# Nanobody variants against exodeoxyribonuclease 7 small subunit

Target, exodeoxyribonuclease 7 small subunit from the PVC group: MGKKNQTAPASFEEALEELEAILREIESGKVSLEDSLVKYERGNFLIQHCRGILNSAEKRIEEITRNADGTTSTAPMQQPSGED

Starting nanobody, numbered sequentially along the chain: EVQLVESGGGLVQAGGSLGLSCSASGLTSSITSMGWYRQAPGKQREFVARIYPADVTKYADTVKGRFTISRDNAKNTVYLQMNSLKPEDTAVYYCSSSTSNGGRYWGQGTLVTVSS

Computed backbone of the complex, before any changes:
Amino acid sequence: MGKKNQTAPASFEEALEELEAILREIESGKVSLEDSLVKYERGNFLIQHCRGILNSAEKRIEEITRNADGTTSTAPMQQPSGED
Amino acid sequence: EVQLVESGGGLVQAGGSLGLSCSASGLTSSITSMGWYRQAPGKQREFVARIYPADVTKYADTVKGRFTISRDNAKNTVYLQMNSLKPEDTAVYYCSSSTSNGGRYWGQGTLVTVSS
């Protein structure tokens, strides 16, 4: 079998919803040890996925802050194509 | 083109059982979850059940203990086993699929009628 590839949810909210369902099942006490390990592995993947989403959001915030912090946004010149 | 096709709907007496299935085809991205929703006449569509990777499941409170969602990993197919059916379970049942690139897909629905 090739490398394990887990399917990533499209959104942070979908990942959290799945994580909640995982926790509920594990906490129920109805899951065998082997199945619990598989579910914990999925949960860890979702956590790393969420960390990636948060890191991307942090970078966008840093870009916004950098542009606001020192960027002169003097409109350099009118485009003299004059008339459109 | 992505298609979800439901089957298994029909007429059943209260207390009876019915199994639904839904097959997905034409997918261009990985499925992140599949599930079932239902819409009774004059009501809004409501969540019934959803299944995630590692066979993690979630159910609406109104169906817990009576309905079981399952899937066949090899066939992109989801099933809903409905037991102890009640007249209030009468609805059009819709299959739903979510994918990793953000796609959400719906089937055309299958009618389940539970008579008293």

All structures and binding outcomes here were predicted by computation, not measured.

Variant 1. Y52T, in CDR2, was predicted to impair binding severely. Tyr52 had rested against the target's Glu18, and with threonine there the nanobody could not be placed reliably. A short, branched side chain probably could not cover the helix surface that the ring had reached.

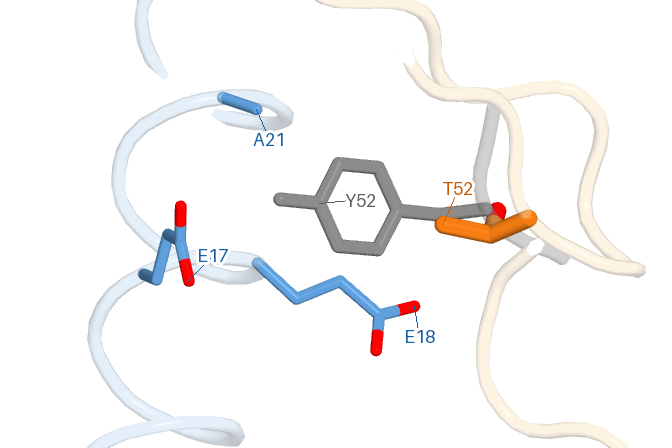
Y52T overlaid on the earlier pose near Glu17, Glu18 and Ala21, with the old side chain gray, the new one orange and target residues blue. Dashes in these pictures mark polar contacts in a single prediction; some don't hold up in repeat predictions, and the text doesn't count them.

Variant 2. D55E, in CDR2, had a neutral predicted effect. Asp55 grazed the target's Glu25, and the longer glutamate also brushed Lys39 without forming a salt bridge. The starting design remained the running best.

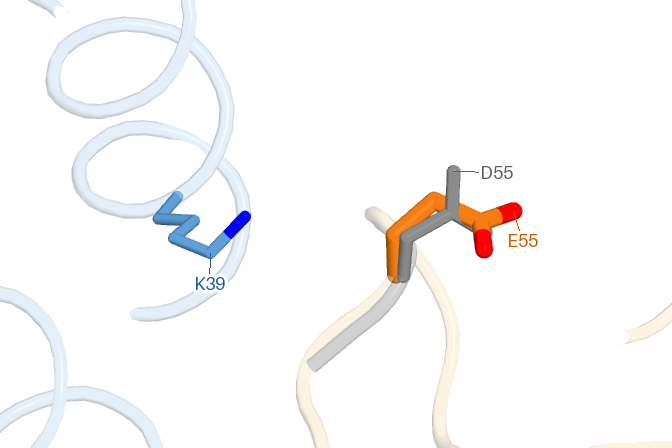
D55E beside target Lys39.

Variant 3. With V56R, in CDR2, the nanobody was expected to be a much weaker binder. Val56 had nestled among the target's Ala21, Ile22, Glu25 and Lys39, whereas the arginine variant had no dependable binding position. A long, charged side chain seemed a poor fit for this partly hydrophobic spot, even with Glu25 nearby.

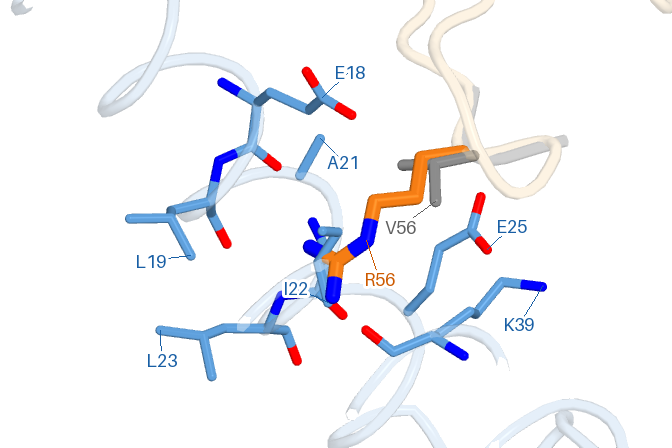
V56R overlaid on the earlier pose near target Ala21, Ile22, Glu25 and Lys39.

Variant 4. P53S and V56I, both in CDR2, had a negative predicted effect. Pro53 had leaned on the target's Arg42 and Val56 on the patch around Ala21, but the variant's placement was uncertain. Serine may have loosened the loop, or isoleucine may have crowded the patch; the pairing left this open.

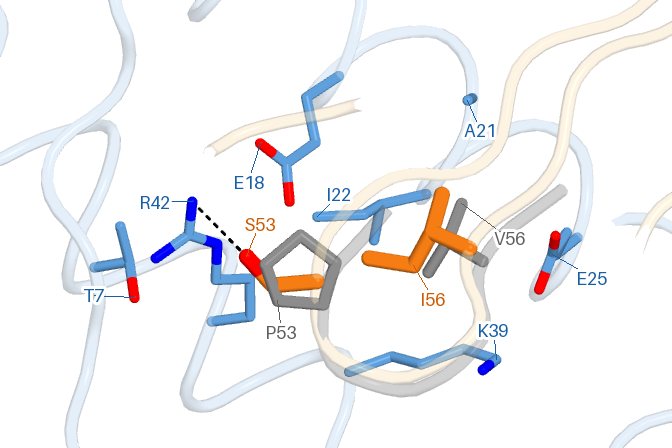
P53S and V56I near target Ala21, Ile22 and Arg42.

Variant 5. A54F with T57F, also in CDR2, was predicted to impair binding. The Ala54 backbone had hydrogen-bonded to the target's Lys39, and Thr57 had bonded to Glu25 through both backbone and side chain. No convincing complex emerged. The loss of the hydroxyl, the bulk of either ring, or both could have been responsible.

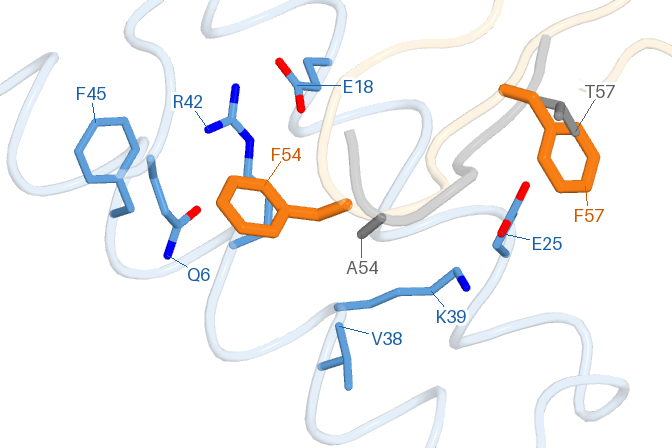
A54F and T57F overlaid on the earlier pose near target Glu25, Lys39 and Arg42.

Variant 6. For A54P, the predicted effect was strongly negative, and the nanobody found no settled position. A second proline directly after Pro53 would restrict the loop, perhaps preventing the shape that let the Ala54 backbone bond to the target's Lys39.

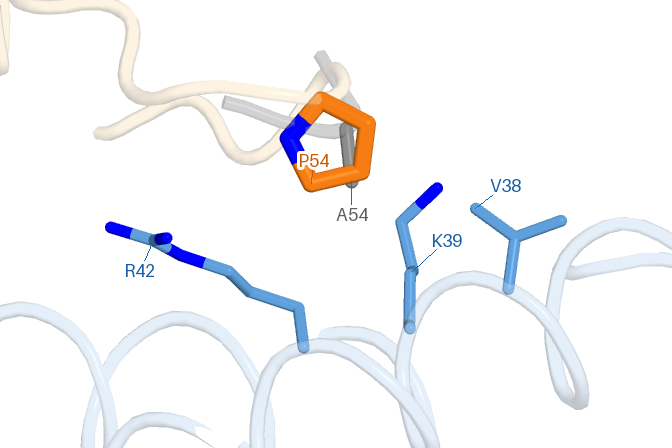
A54P overlaid on the earlier pose near target Val38, Lys39 and Arg42.

Variant 7. S100G, in CDR3, left predicted binding about the same. Ser100 skimmed the target's loop at Thr7, Ala8 and Pro9, and glycine skimmed Ala8 to Ala10. The nanobody's Ser30 also stopped packing against Thr7, at no evident cost.

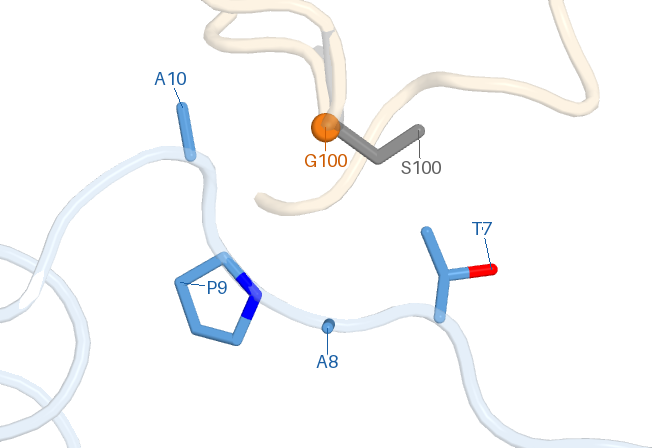
S100G beside target Thr7 to Ala10.

Variant 8. S98G, also in CDR3, was expected to bind about as well as the running best. Ser98 lightly touched the target's Glu14, and glycine added a faint contact with Ala10. Elsewhere, the nanobody's Ser33 gained a hydrogen bond to Glu14 and its Arg50 a salt bridge with Glu17, while Ser30 lost its packing on Thr7. These shifts brought no net benefit.

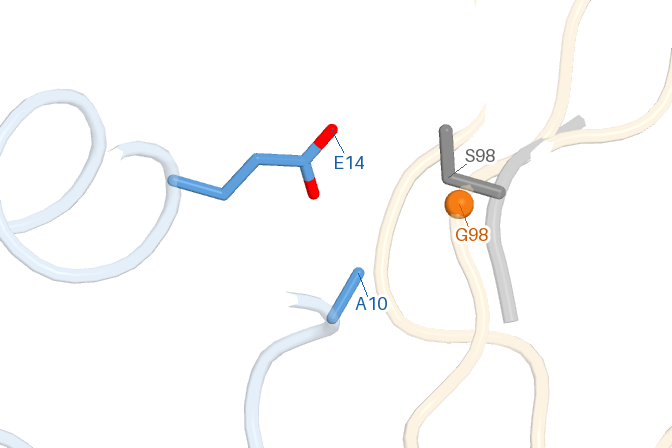
S98G beside target Ala10 and Glu14.

Variant 9. S100T made no appreciable difference to predicted binding. Threonine kept serine's glancing contacts with the target's Thr7, Ala8 and Pro9, and the packing of the nanobody's Ser30 on Thr7 was again lost. Position 100 appeared indifferent among these small residues.

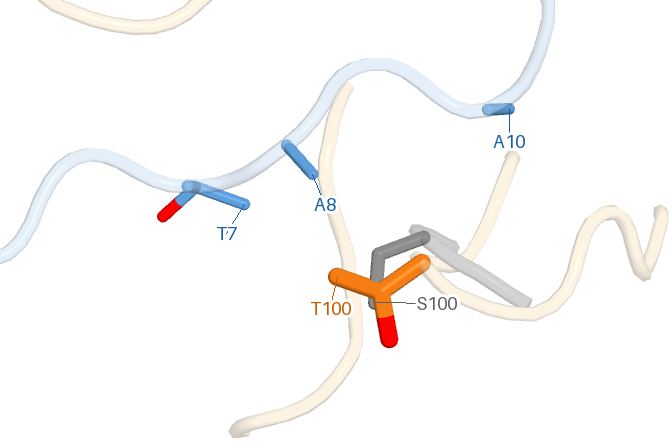
S100T beside target Thr7, Ala8 and Ala10.

Variant 10. V56A was predicted to improve binding. Alanine kept valine's packing against the target's Ala21 and Ile22 but gave up Glu25 and Lys39. Meanwhile the nanobody's Thr32 and Ser33 gained hydrogen bonds to Glu14, and Tyr52 came to rest on that same glutamate. The smaller side chain plausibly let the nanobody seat more snugly along the helix. This variant became the running best.

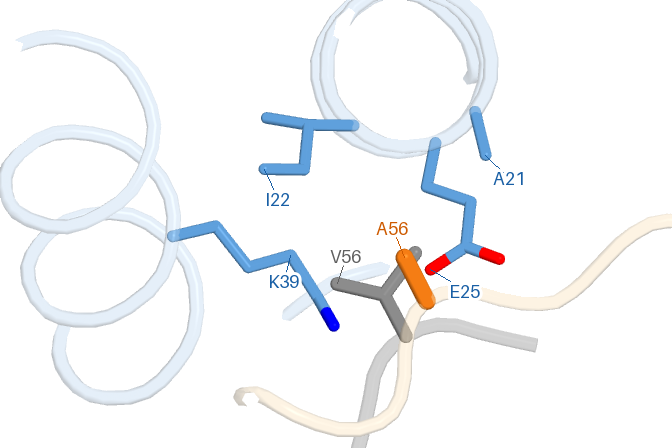
V56A among target Ala21, Ile22, Glu25 and Lys39.

Variant 11. S30Y in CDR1, together with Y52E, gave what was expected to be a far weaker binder, with no reliable placement. Ser30 had only grazed the target's Thr7, but Tyr52 had lain across Glu14, Glu17 and Glu18 and hydrogen-bonded to Glu17. Replacing the ring with a negative charge among three glutamates was a likely cause, although S30Y was not tested alone.

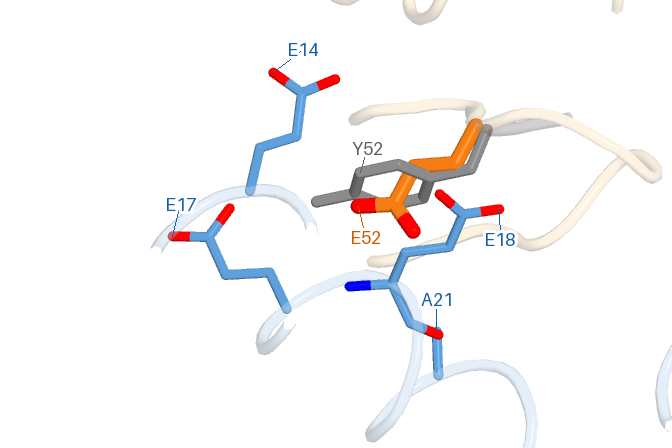
Y52E overlaid on the earlier pose near target Glu14, Glu17, Glu18 and Ala21.

Variant 12. The predicted effect of A56Y was strongly negative. Where alanine had fitted against the target's Ala21 and Ile22, tyrosine packed on and hydrogen-bonded to Arg24, with the nanobody docked differently. The ring was probably too large for the original site, and its new contacts did not compensate.

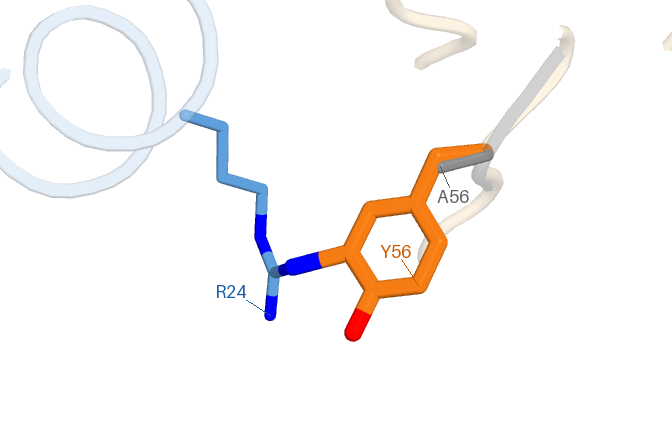
A56Y beside target Arg24, with the old binder overlaid on the new pose.

Variant 13. P53E was predicted to impair binding. Glutamate kept proline's packing against the target's Arg42 and added a salt bridge to it, while the nanobody's Tyr52 gained contact with Ala21 and lost its packing on Glu14. The contacts alone did not explain the decline. Proline's hold on the loop shape may have been worth more than an exposed ion pair.

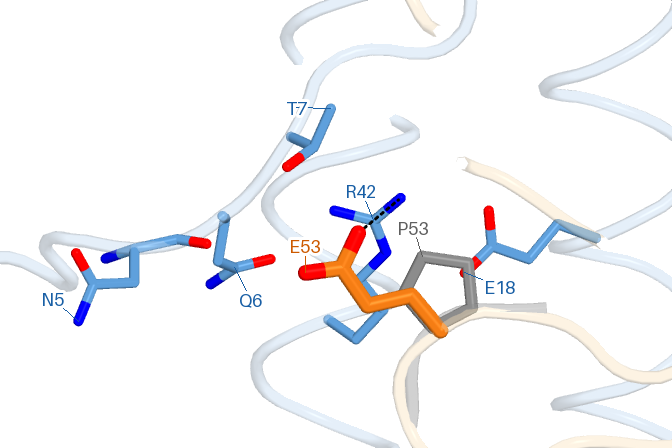
P53E near target Glu18 and Arg42.

Variant 14. Y52L combined with A56F was expected to make a much weaker binder. Tyr52 had covered the target's Glu14, Glu17 and Glu18, and Ala56 had met Ala21 and Ile22, but this variant could not be positioned with confidence. Removing the ring at 52 and adding bulk at 56 each resembled earlier setbacks, so either could have contributed.

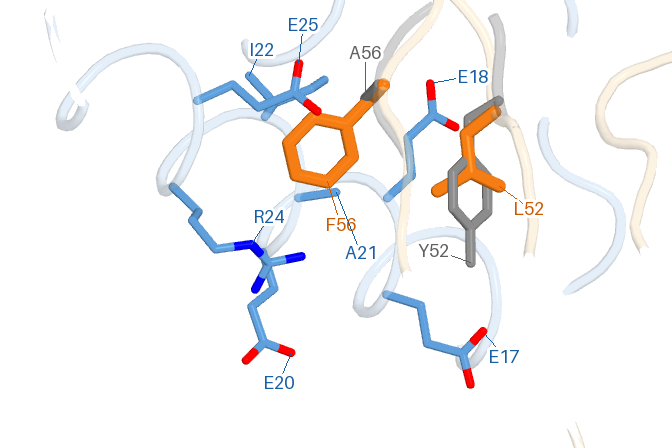
Y52L and A56F overlaid on the earlier pose near target Glu17, Glu18, Ala21 and Ile22.

Variant 15. A54L with T57N had a large negative predicted effect. In the running best, Ala54 bonded through its backbone to the target's Lys39 and packed on Arg42, while Thr57 held Glu25. The variant bound in another orientation, with Leu54 against Arg24 and Asn57 making no consistent contact. Both original anchors were gone, and the blame could not be divided.

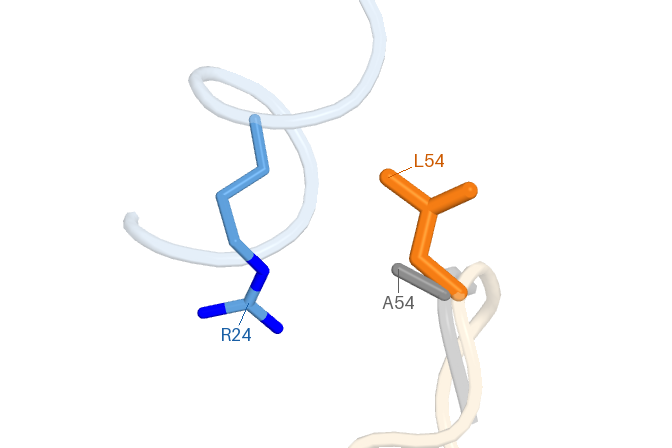
A54L beside target Arg24, with the old binder overlaid on the new pose.

Variant 16. T57A was predicted to impair binding. Alanine preserved the backbone hydrogen bond to the target's Glu25 but could not make the side-chain one. This single change suggested that the threonine hydroxyl, a natural partner for a carboxylate, made a real contribution.

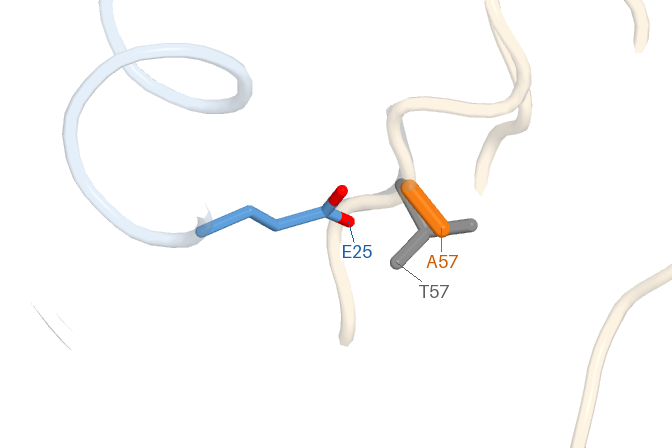
T57A beside target Glu25.

Variant 17. Y52F was expected to be a stronger binder. Phenylalanine lost tyrosine's hydrogen bond to the target's Glu17, yet kept the packing on Glu14, Glu17 and Glu18 and extended it to Ala21. The nanobody's Arg50 also formed a salt bridge with Glu17. The ring thus seemed to be what mattered, and removing the hydroxyl may have freed Glu17 for a charged partner. The running best now carried V56A and Y52F.

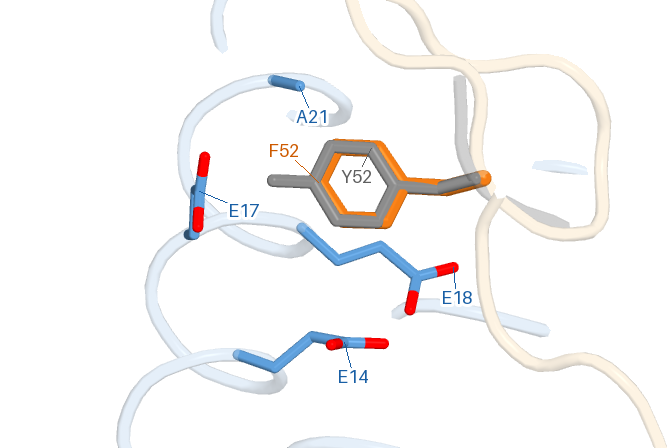
Y52F against target Glu14, Glu17, Glu18 and Ala21.

Variant 18. For S33G, in CDR1, the predicted effect was negligible. Serine's hydrogen bond to the target's Glu14 gave way to a slight touch. The bond appeared dispensable, possibly because the nanobody's Thr32 could also engage that glutamate. The change was not kept.

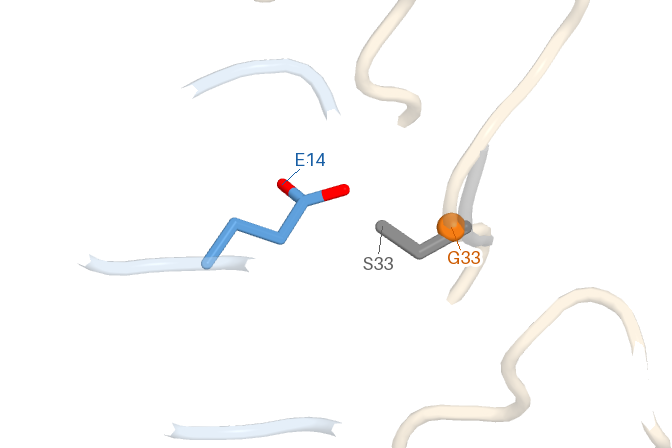
S33G beside target Glu14.

Variant 19. T32S in CDR1 and D55G in CDR2 together had a positive predicted effect. Ser32 retained threonine's packing on the target's Pro9 and its hydrogen bond to Glu14, dropped the contact with Thr7, and gained a hydrogen bond to the Ala10 backbone. Gly55, like aspartate, only brushed Glu25 and Lys39. The new bond may have helped, as may a more pliable CDR2 turn with one less negative charge, but neither change was isolated. Both were carried forward.

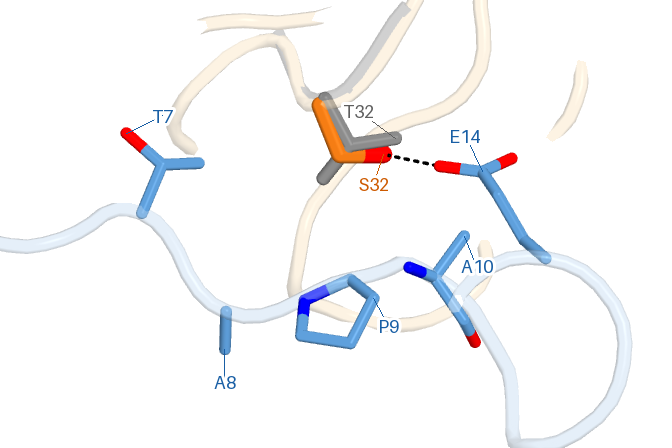
T32S beside target Thr7 to Ala10 and Glu14.

Variant 19 was the overall best, carrying T32S, Y52F, D55G and V56A. It was expected to be a far stronger binder than the starting design, although its interface was predicted with only moderate confidence.

Final sequence: EVQLVESGGGLVQAGGSLGLSCSASGLTSSISSMGWYRQAPGKQREFVARIFPAGATKYADTVKGRFTISRDNAKNTVYLQMNSLKPEDTAVYYCSSSTSNGGRYWGQGTLVTVSS

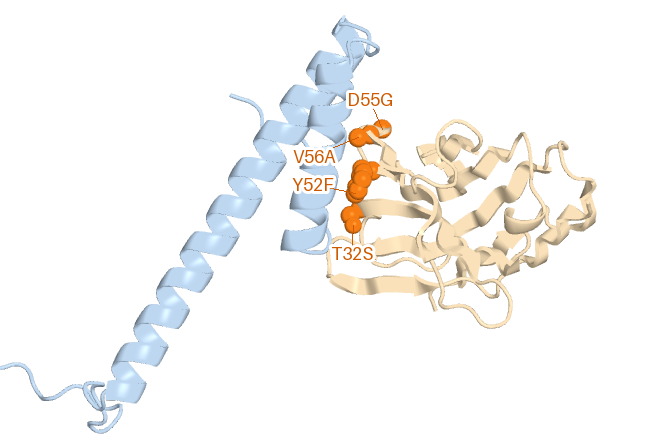
The final complex, with the target pale blue, the nanobody pale orange and side chains that differ from the start as orange spheres.

For this target, the predictions favored an interface carried mainly by CDR2. Position 52 did best with an aromatic ring, phenylalanine over tyrosine, lying on the target's Glu17, Glu18 and Ala21. Position 56 favored a small alanine against Ala21 and Ile22, and position 57 a threonine whose hydroxyl bonded to Glu25. Pro53 and Ala54 were best left in place against the target's Arg42, with the Ala54 backbone bonding to Lys39.

Around this core, the final nanobody's Arg50 and Lys58 paired with the target's Glu17, though neither was varied. Its Ser32, Ser33 and Ser98 offered hydroxyls to Glu14, and Ser32 and Ser100 bonded to the backbone of the target's loop. Positions 33, 55, 98 and 100 tolerated the modest changes tried.

The predictions argued against losing the ring at 52, placing large side chains at 56, putting proline at 54, replacing Pro53 and removing the hydroxyl at 57. Bulky residues at 54 also fared poorly, though only in paired changes. An added salt bridge or hydrogen bond did not by itself ensure better predicted binding; a close fit of CDR2 against the target's helices appeared to count for more.